The starting design is an antibody Fv that sits against helices and neighbouring loops of its target, large ribosomal subunit protein bL12, mostly through its heavy chain.

Target: MSAATDQILEQLKSLTLLEASELVKQIEEAFGVSAAAPVGGGMMMMAPGGAAPAAAEPEEEKTEFDVVLEDVPADKKIAILKVVRAITGLGLKEAKDLVESAPKPIKEATNKDDAESIKKQLEEAGAKASVK

Starting design: VH: EVQLLESGGRLVQPGGSLTLSCAASGFTFSSYDMSWLRQAPGKGLEWVSGISGSGKFTYYAASVKGRFTISRDNSKNTLYLQMNSLTADDTAVYYCAKLDEYDDDTLEPAYWGQGTLVTVSS VL: DIQMTQSPSTLSASVGDRVNITCRASQSIGNNLAWYQQKPGKAPKFLMYKAKNLYTGVPSRFSGSGSGTEFTLTISSLQPDDFATYYCQHNDDYIFTFGQGTKVEIK

This is the structural model for those sequences.
């Protein structure tokens, strides 16, 4: 631990809660960042009194998504199998077992963009898929 | 050693029904897709029907769709073909085949049984 | 439906001859073509897959060429064991289509 961080810690101990709150705000302004607020959407500032309220959905930002292969039509099995192999990197035997076991998760704990891309690829091959 | 033994071929009258069986050994039966193929006397080879390893997906040639039903019993290592509404055009030697995968993207009937003769005649 | 047409239907040849059998697809099938050998009273025997690849145990005198719509099976030096009927086959989403066959007979 550096001597600089020790000095800052001692100065922080002398602050009131109000002063600490203001310091956090000034740090955000100085560094040009918003804290990514994982804390229940507290970083979304409502504009006071001006606009008709948009239906601002209080969204919890999921960081991890699963893609579920929901349905595989028999006449599309081969096309879907090729997509599943490309997505999962599985050997053909394992991928066949996965496709034949639908509904089945094929990707777990990925980001939203990746999950939606995978869902789209599966649907283009003729499958039914979902992001959860 | 892969072994496929077809049975149940016999003479039947037009409009009749027949069930063929194929006893499989020498491999993990439930892991492999299977097919029935046939060859009319003096004629070429014709694919009839296919089934996935689990039995979940079935496939039929247009000439037999609605009349034939493929099935498997993975606990008995046996493939079946139920044939209904038979006509003279169904007269053939019927082969059971194990499909193997090559180059991770193609399935081929690599192992064939000896065949069983079905004759449809009055 | 993809149709497979073989030529010739029958071919007469002598031991030692170079033999070519042609298979034509009604539309492009890439390289997704297999070859089979069948002797009378016997089940077909798998020879080649993906147009050019020999199956295990097939003699090196067998070779394959072609892509798209036209394919050739070649036997470089015909042996007595090679007198048989040869079939090409294509697989399209579990629909298997065979050519009508080419019978290779002793001259």
């Amino acid at each position: 631990m550096s001597a600089a961080t020790d000095q800052i810690l001692e100065q922080l101990k002398s602050l009131t809660l109000l002063e600490a709150s203001e310091l956090v705000k000034q740090i955000e302004e100085a560094f040009g960042v918003s804290a990514a607020a994982p804390v229940g959407g507290g970083m979304m500032m409502m504009a006071p009194g001006g606009a008709a309220p948009a239906a601002a959905e209080p969204e919890e930002e999921k960081t991890e998504f699963d893609v579920v292969l929901e349905d595989v039509p028999a006449d599309k099995k081969i096309a879907i199998l090729k997509v599943v192999r490309a997505i999962t990197g599985l050997g053909l035997k394992e991928a066949k077992d996965l496709v034949e076991s639908a509904p089945k998760p094929i990707k777990e704990a990925t980001n939203k963009d990746d999950a939606e891309s995978i869902k789209k690829q599966l649907e283009e091959a003729g499958a039914k898929a979902s992001v959860k | 050693e892969v072994q496929l033994l077809e049975s149940g071929g016999r003479l039947v009258q037009p409009g009749g029904s027949l069930t063929l069986s194929c006893a499989a050994s020498g491999f993990t039966f439930s892991s492999y897709d299977m097919s029935w193929l046939r060859q009319a006397p003096g004629k070429g080879l014709e694919w009839v029907s296919g089934i996935s390893g689990s039995g979940k997906f079935t496939y039929y040639a247009a000439s037999v769709k609605g009349r034939f039903t493929i099935s498997r019993d993975n606990s008995k290592n046996t493939l079946y073909l139920q044939m209904n509404s038979l006509t003279a055009d169904d007269t053939a030697v019927y082969y059971c085949a194990k499909l193997d995968e090559y180059d991770d993207d193609t399935l081929e009937p690599a192992y064939w049984g000896q065949g069983t003769l079905v004759t449809v005649s009055s | 439906d993809i149709q497979m047409t073989q030529s010739p239907s029958t071919l007469s040849a002598s031991v030692g001859d170079r033999v070519n059998i042609t298979c034509r697809a009604s539309q492009s099938i890439g390289n997704n073509l297999a070859w089979y050998q069948q002797k009378p009273g016997k089940a077909p025997k798998f020879l080649m897959y993906k147009a050019k690849n020999l199956y295990t145990g097939v003699p090196s005198r067998f070779s394959g060429s072609g892509s798209g719509t036209e394919f050739t099976l070649t036997i470089s030096s015909l042996q007595p064991d090679d007198f048989a009927t040869y079939y090409c086959q294509h697989n399209d989403d579990y629909i298997f289509t065979f050519g009508q066959g080419t019978k290779v007979e002793i001259k």

Numbering runs sequentially along each chain. Heavy-chain Asp33 forms salt bridges with target Lys77 and Lys96, heavy-chain Phe57 covers the patch around target Val72, and heavy-chain Asp104 pairs with target Arg85. Light-chain Tyr94 rests against target Ile78. All structures and outcomes here are computed predictions, untested by experiment.

Heavy-chain Phe57, in CDR-H2, lies against target Val72, Ala74, Lys77 and Glu100. Would you expect Phe57Met to loosen the binder's hold? Yes, the predicted hold loosens. The variant cannot be placed reliably, but a flexible chain may cover this patch less well than a flat ring.

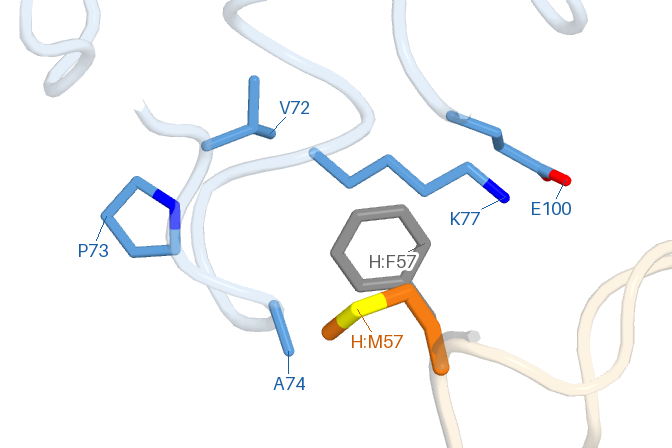
Heavy-chain Phe57Met on the earlier pose, with the old side chain gray, the new one orange, and target Val72, Ala74, Lys77 and Glu100 blue. In every panel, a dashed line is a polar contact in that particular model; a bond that most other predictions lack is treated as absent in the text.

Is binding predicted to improve with heavy-chain Phe57Tyr, which adds a hydroxyl to that ring? No, it stays about the same, and the starting design remains the current lead. Tyrosine keeps the packing and adds a hydrogen bond to the backbone of target Val72, suggesting that the ring matters more than the extra bond.

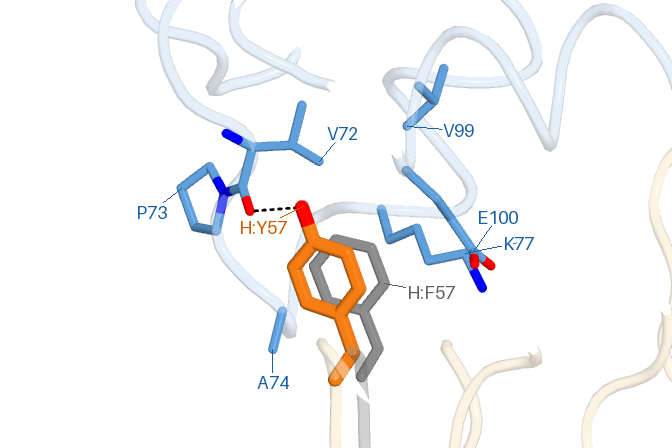
Heavy-chain Phe57Tyr with target Val72, Ala74, Lys77 and Glu100.

Heavy-chain Ser52, also in CDR-H2, only grazes target Lys77 and Glu100. True or false: Ser52Glu would cost some predicted binding. True, modelled binding is lost. No dependable pose emerges, though a longer, acidic side chain might crowd the site or repel target Glu100.

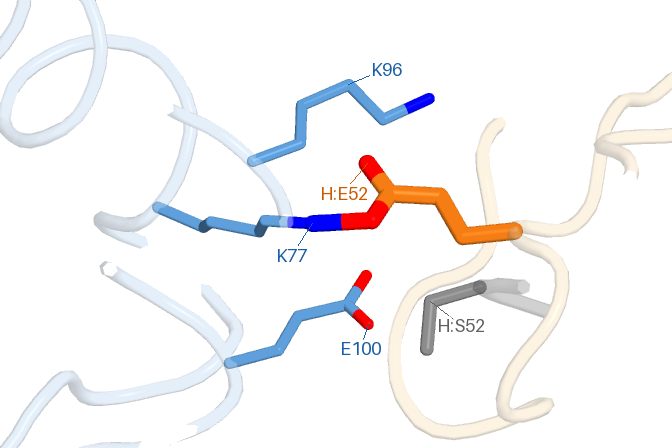
Heavy-chain Ser52Glu with target Lys77, Lys96 and Glu100.

Heavy-chain Asp33, in CDR-H1, pairs with target Lys77 and Lys96 but sits near the like charge of Glu100. Would you expect Asp33Trp to weaken the hold? Yes, it is predicted to weaken. The placement is uncertain, but a bulky, neutral indole cannot make those salt bridges.

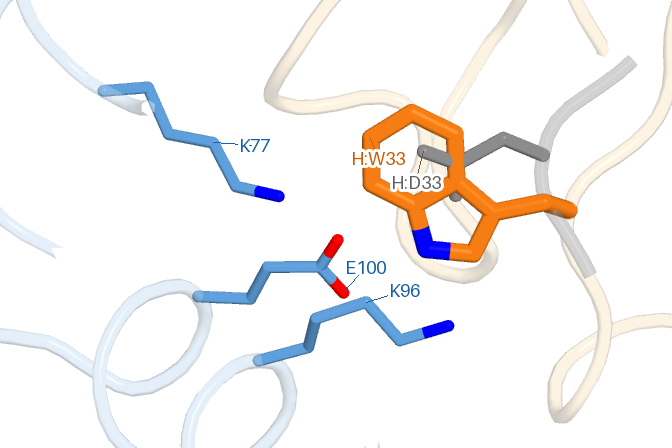
Heavy-chain Asp33Trp with target Lys77, Lys96 and Glu100.

Heavy-chain Phe57Trp enlarges the ring that meets target Val72, Ala74, Lys77 and Glu100. Does this variant bind better in the model? No, it is predicted to bind worse. With no trustworthy pose, one can only suspect that the double ring fits the patch poorly.

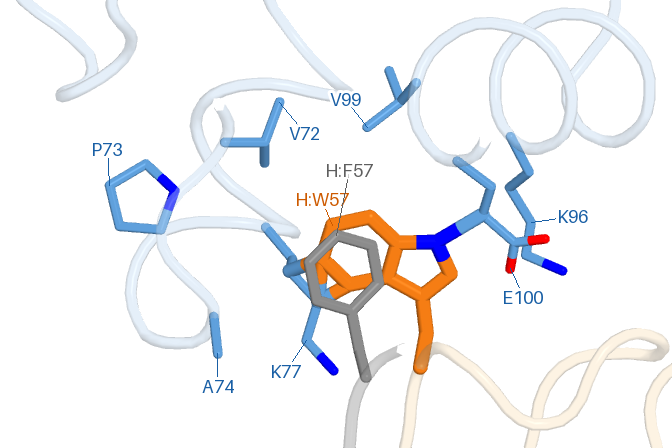
Heavy-chain Phe57Trp with target Val72, Ala74, Lys77, Lys96 and Glu100.

Light-chain Asp93, in CDR-L3, just brushes target Ile78. True or false: Asp93Tyr would reduce predicted binding. False; it gains predicted binding and becomes the current lead. The tyrosine lies against target Leu81, Lys82 and Leu92 and hydrogen-bonds to Arg85, probably covering nonpolar surface that aspartate leaves unused.

Elsewhere, heavy-chain Asp104 gains hydrogen bonds to the backbone of target Leu92 and Lys93, and light-chain Tyr94 bonds to target Lys77. Heavy-chain Ser54 and Lys56 give up hydrogen bonds to target Glu100.

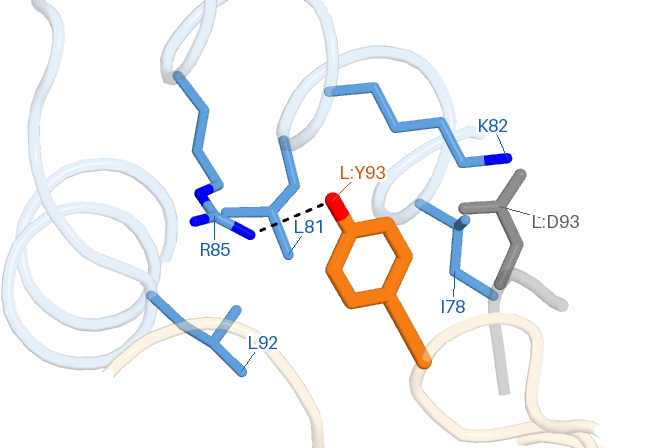
Light-chain Asp93Tyr, the old binder laid onto the new pose, with target Ile78, Leu81, Lys82, Arg85 and Leu92.

Heavy-chain Ser52Arg puts a long, positive side chain where serine skims target Lys77 and Glu100. Would you expect a looser hold? Yes, the predicted hold is far looser. The pose is unresolved, but since both charges fare poorly here, size is a likely problem, perhaps compounded by nearby target lysines.

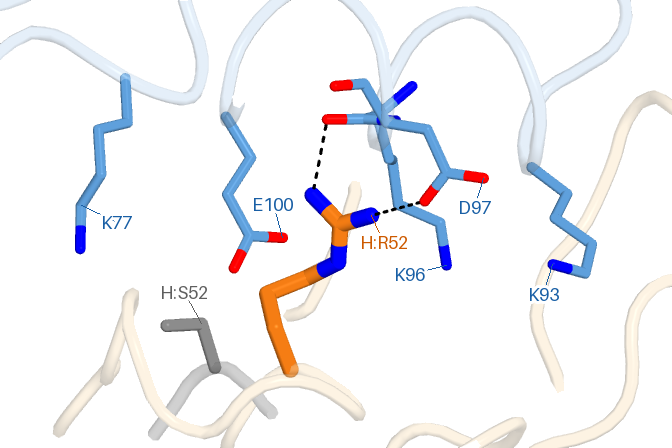
Heavy-chain Ser52Arg with target Lys77, Lys93, Lys96, Asp97 and Glu100.

Light-chain Ile95, in CDR-L3, leans on target Ile78. Does Ile95Met improve modelled binding? No, predicted binding worsens. Methionine still meets target Ile78, and heavy-chain Tyr59 gains a hydrogen bond to target Lys77, but heavy-chain Asp104 loses its bond to the backbone of target Lys93. Branched isoleucine may seat the interface better.

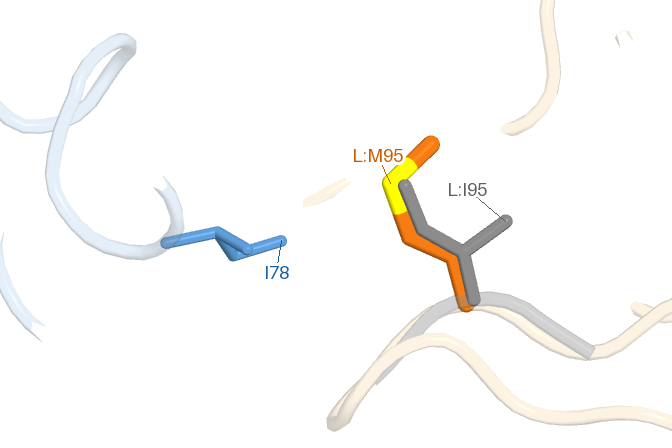
Light-chain Ile95Met with target Ile78.

Heavy-chain Leu107, in CDR-H3, sits against target Leu92. True or false: Leu107Thr would cost predicted binding. True, computed binding falls. Threonine still reaches target Leu92, and heavy-chain Glu101 gains a salt bridge with target Lys96. However, hydrogen bonds are lost from heavy-chain Asp104 to target Leu92 and Lys93, and from heavy-chain Asp105 to target Arg85. The larger leucine may brace the loop.

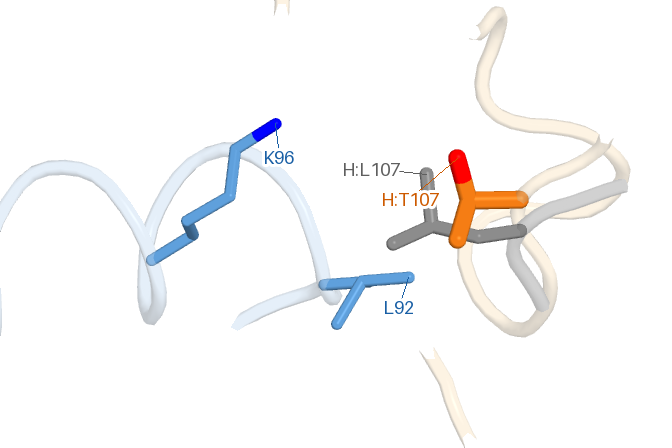
Heavy-chain Leu107Thr with target Leu92 and Lys96.

Heavy-chain Ser52Gly removes the small side chain beside target Lys77 and Glu100. Would you expect the hold to loosen? No, the predicted hold is about unchanged, and the current lead keeps serine. Glycine only grazes target Glu100, while heavy-chain Glu101 gains a salt bridge with target Lys96. Smallness appears to be what this position needs.

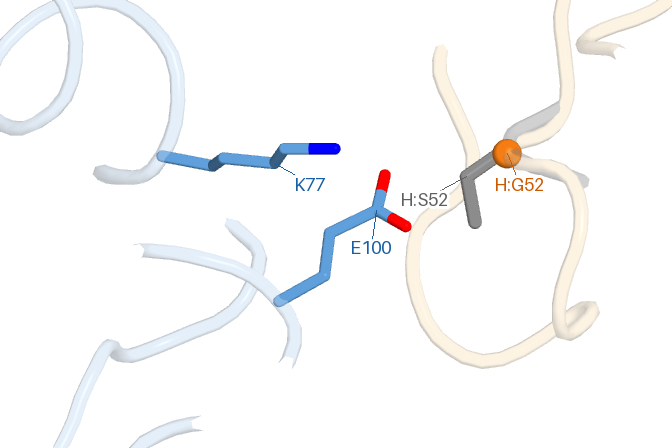
Heavy-chain Ser52Gly with target Lys77 and Glu100.

Heavy-chain Asp104, in CDR-H3, contacts target Arg85 and Gly91 and hydrogen-bonds to the backbone of Leu92 and Lys93, close to the like charge of Glu94. Is Asp104Leu predicted to bind better? No, it does worse in the model. Leucine keeps the bonds made by its own backbone but cannot replace those of the carboxylate, which likely outweighs any relief from repulsion. Heavy-chain Asp105 also loses its backbone bond to target Arg85, and light-chain Tyr94 its packing against target Ile78.

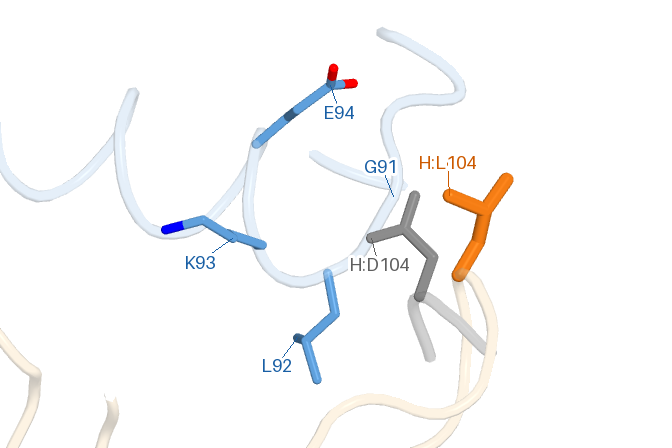
Heavy-chain Asp104Leu with target Gly91, Leu92, Lys93 and Glu94.

In the current lead, heavy-chain Asp33 pairs with target Lys96, near Glu100. True or false: Asp33Pro would sacrifice predicted binding. True, and the predicted loss is large. No reliable pose is found; proline removes the charge and may also distort the loop.

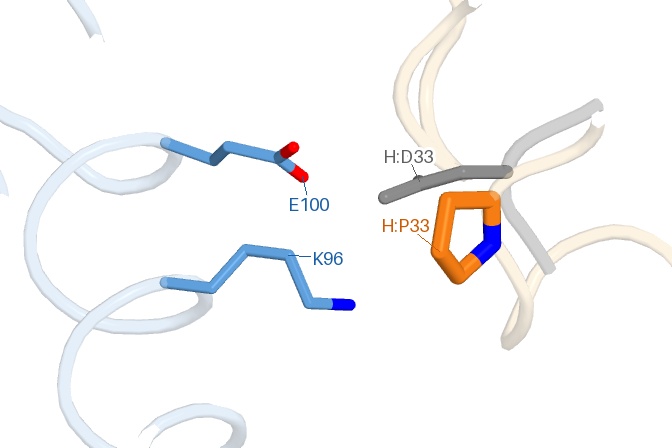
Heavy-chain Asp33Pro with target Lys96 and Glu100.

Heavy-chain Phe57Ile trades the ring over target Val72, Ala74, Lys77 and Glu100 for a branched side chain. Would you expect this to loosen the hold? Yes, the modelled hold loosens greatly. Its placement is unclear, but alongside methionine it suggests that hydrophobicity alone is not enough.

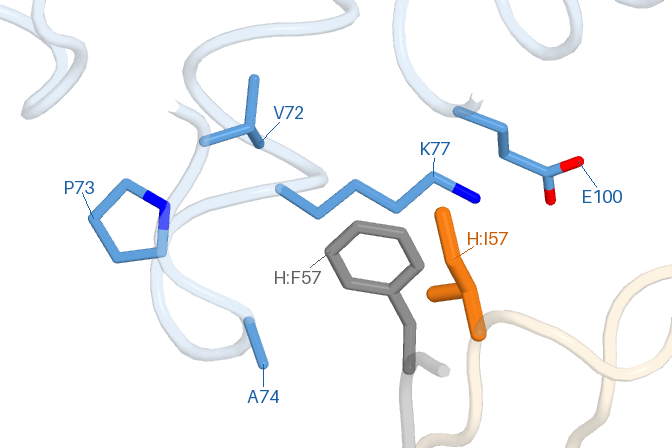
Heavy-chain Phe57Ile with target Val72, Ala74, Lys77 and Glu100.

Light-chain Tyr94, in CDR-L3, hydrogen-bonds to target Lys77 and lies against it, Ile78 and Lys96. Does the binder do better in the model with Tyr94Asp? Yes, predicted binding improves, and the swap joins the current lead. Aspartate makes only glancing contact with target Lys77 and Ile78, but heavy-chain Tyr59 now hydrogen-bonds to target Lys77 and heavy-chain Leu107 meets target Lys96. A smaller, negative residue may suit these lysines and let its neighbours settle closer.

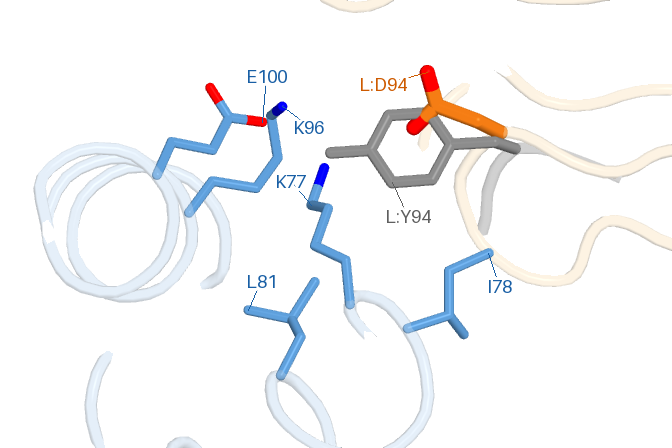
Light-chain Tyr94Asp with target Lys77, Ile78, Leu81 and Lys96.

Heavy-chain Leu99, in CDR-H3, has no lasting contact with the target. True or false: Leu99Val would cost predicted binding. False; computed binding improves, and this swap is carried into the current lead. Valine makes no lasting contact either, so the contacts do not explain the gain.

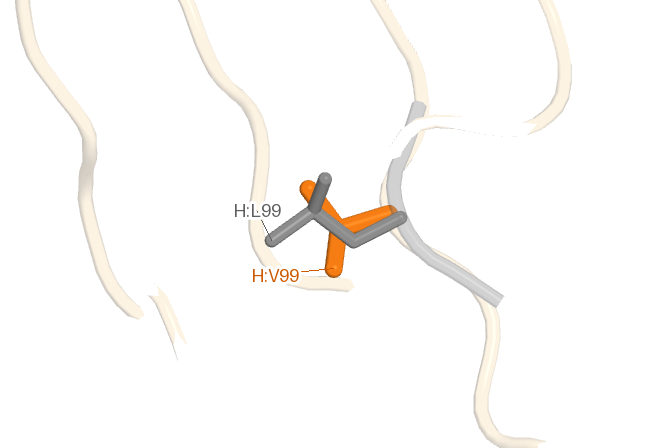
Heavy-chain Leu99Val, with no target residue near enough to draw.

Light-chain Tyr55, in CDR-L2, likewise makes no consistent contact with the target. Would you expect Tyr55His to weaken the hold? No, the predicted hold is much the same, and the current lead stands. Histidine does not engage the target either, which may be why little changes.

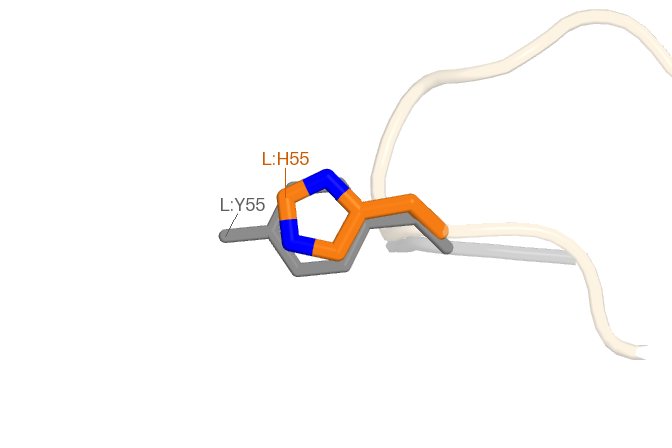
Light-chain Tyr55His, with no target residue near enough to draw.

Heavy-chain Glu101, in CDR-H3, rests against target Leu92. Is binding predicted to improve with Glu101Ser? No, it is predicted to be far worse. Serine loses steady contact with the target, heavy-chain Asp104 and Asp105 lose hydrogen bonds to target Lys93 and Arg85 respectively, and heavy-chain Tyr59 loses its packing against target Lys77. New links from heavy-chain Ser31 to target Lys93 and light-chain Asp94 to target Lys96 apparently cannot compensate. Glutamate's length may help position the loop.

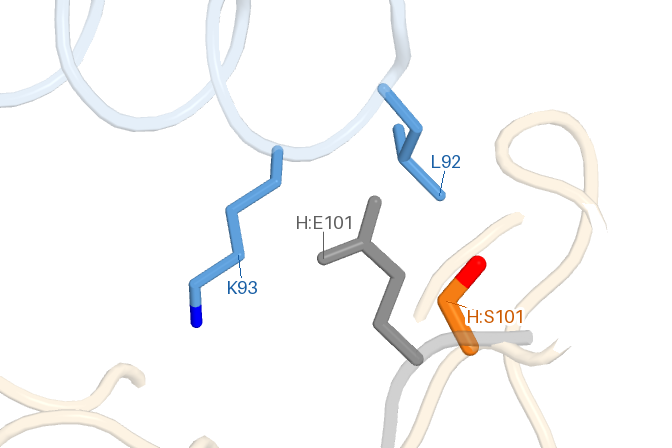
Heavy-chain Glu101Ser with target Leu92 and Lys93.

The best design overall combines light-chain Asp93Tyr/Tyr94Asp with heavy-chain Leu99Val. It is predicted to bind far better than the start, and its interface is modelled with confidence.

Final design: VH: EVQLLESGGRLVQPGGSLTLSCAASGFTFSSYDMSWLRQAPGKGLEWVSGISGSGKFTYYAASVKGRFTISRDNSKNTLYLQMNSLTADDTAVYYCAKVDEYDDDTLEPAYWGQGTLVTVSS VL: DIQMTQSPSTLSASVGDRVNITCRASQSIGNNLAWYQQKPGKAPKFLMYKAKNLYTGVPSRFSGSGSGTEFTLTISSLQPDDFATYYCQHNDYDIFTFGQGTKVEIK

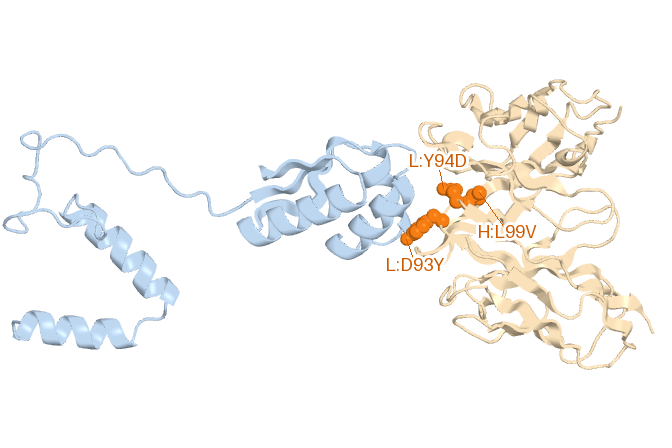
The final complex, with the target pale blue, the binder pale orange and the changed side chains as orange spheres.

Against this target, the predictions favor aromatic rings at heavy-chain 57, where phenylalanine or tyrosine covers target Val72 and Ala74, and at light-chain 93, where tyrosine covers target Leu81 and Leu92 and bonds to Arg85. Heavy-chain Tyr59 and Leu107 and light-chain Ile95 supply further packing.

They also favor acidic residues along this lysine-rich face. Heavy-chain Asp33, heavy-chain Asp105 and light-chain Asp92 pair with target Lys96, Arg85 and Lys82 respectively, while heavy-chain Asp104 bonds to the target backbone and heavy-chain Glu101 lies against target Leu92. Aspartate at light-chain 94 and valine at heavy-chain 99 seem to help indirectly.

The predictions argue against long, charged residues at heavy-chain 52, where serine or glycine fits, and against aliphatic or oversized ones at heavy-chain 57. They also discourage replacing the acids at heavy-chain 33, 101 and 104, or accepting a new contact at the expense of the hydrogen bonds between CDR-H3 and the target.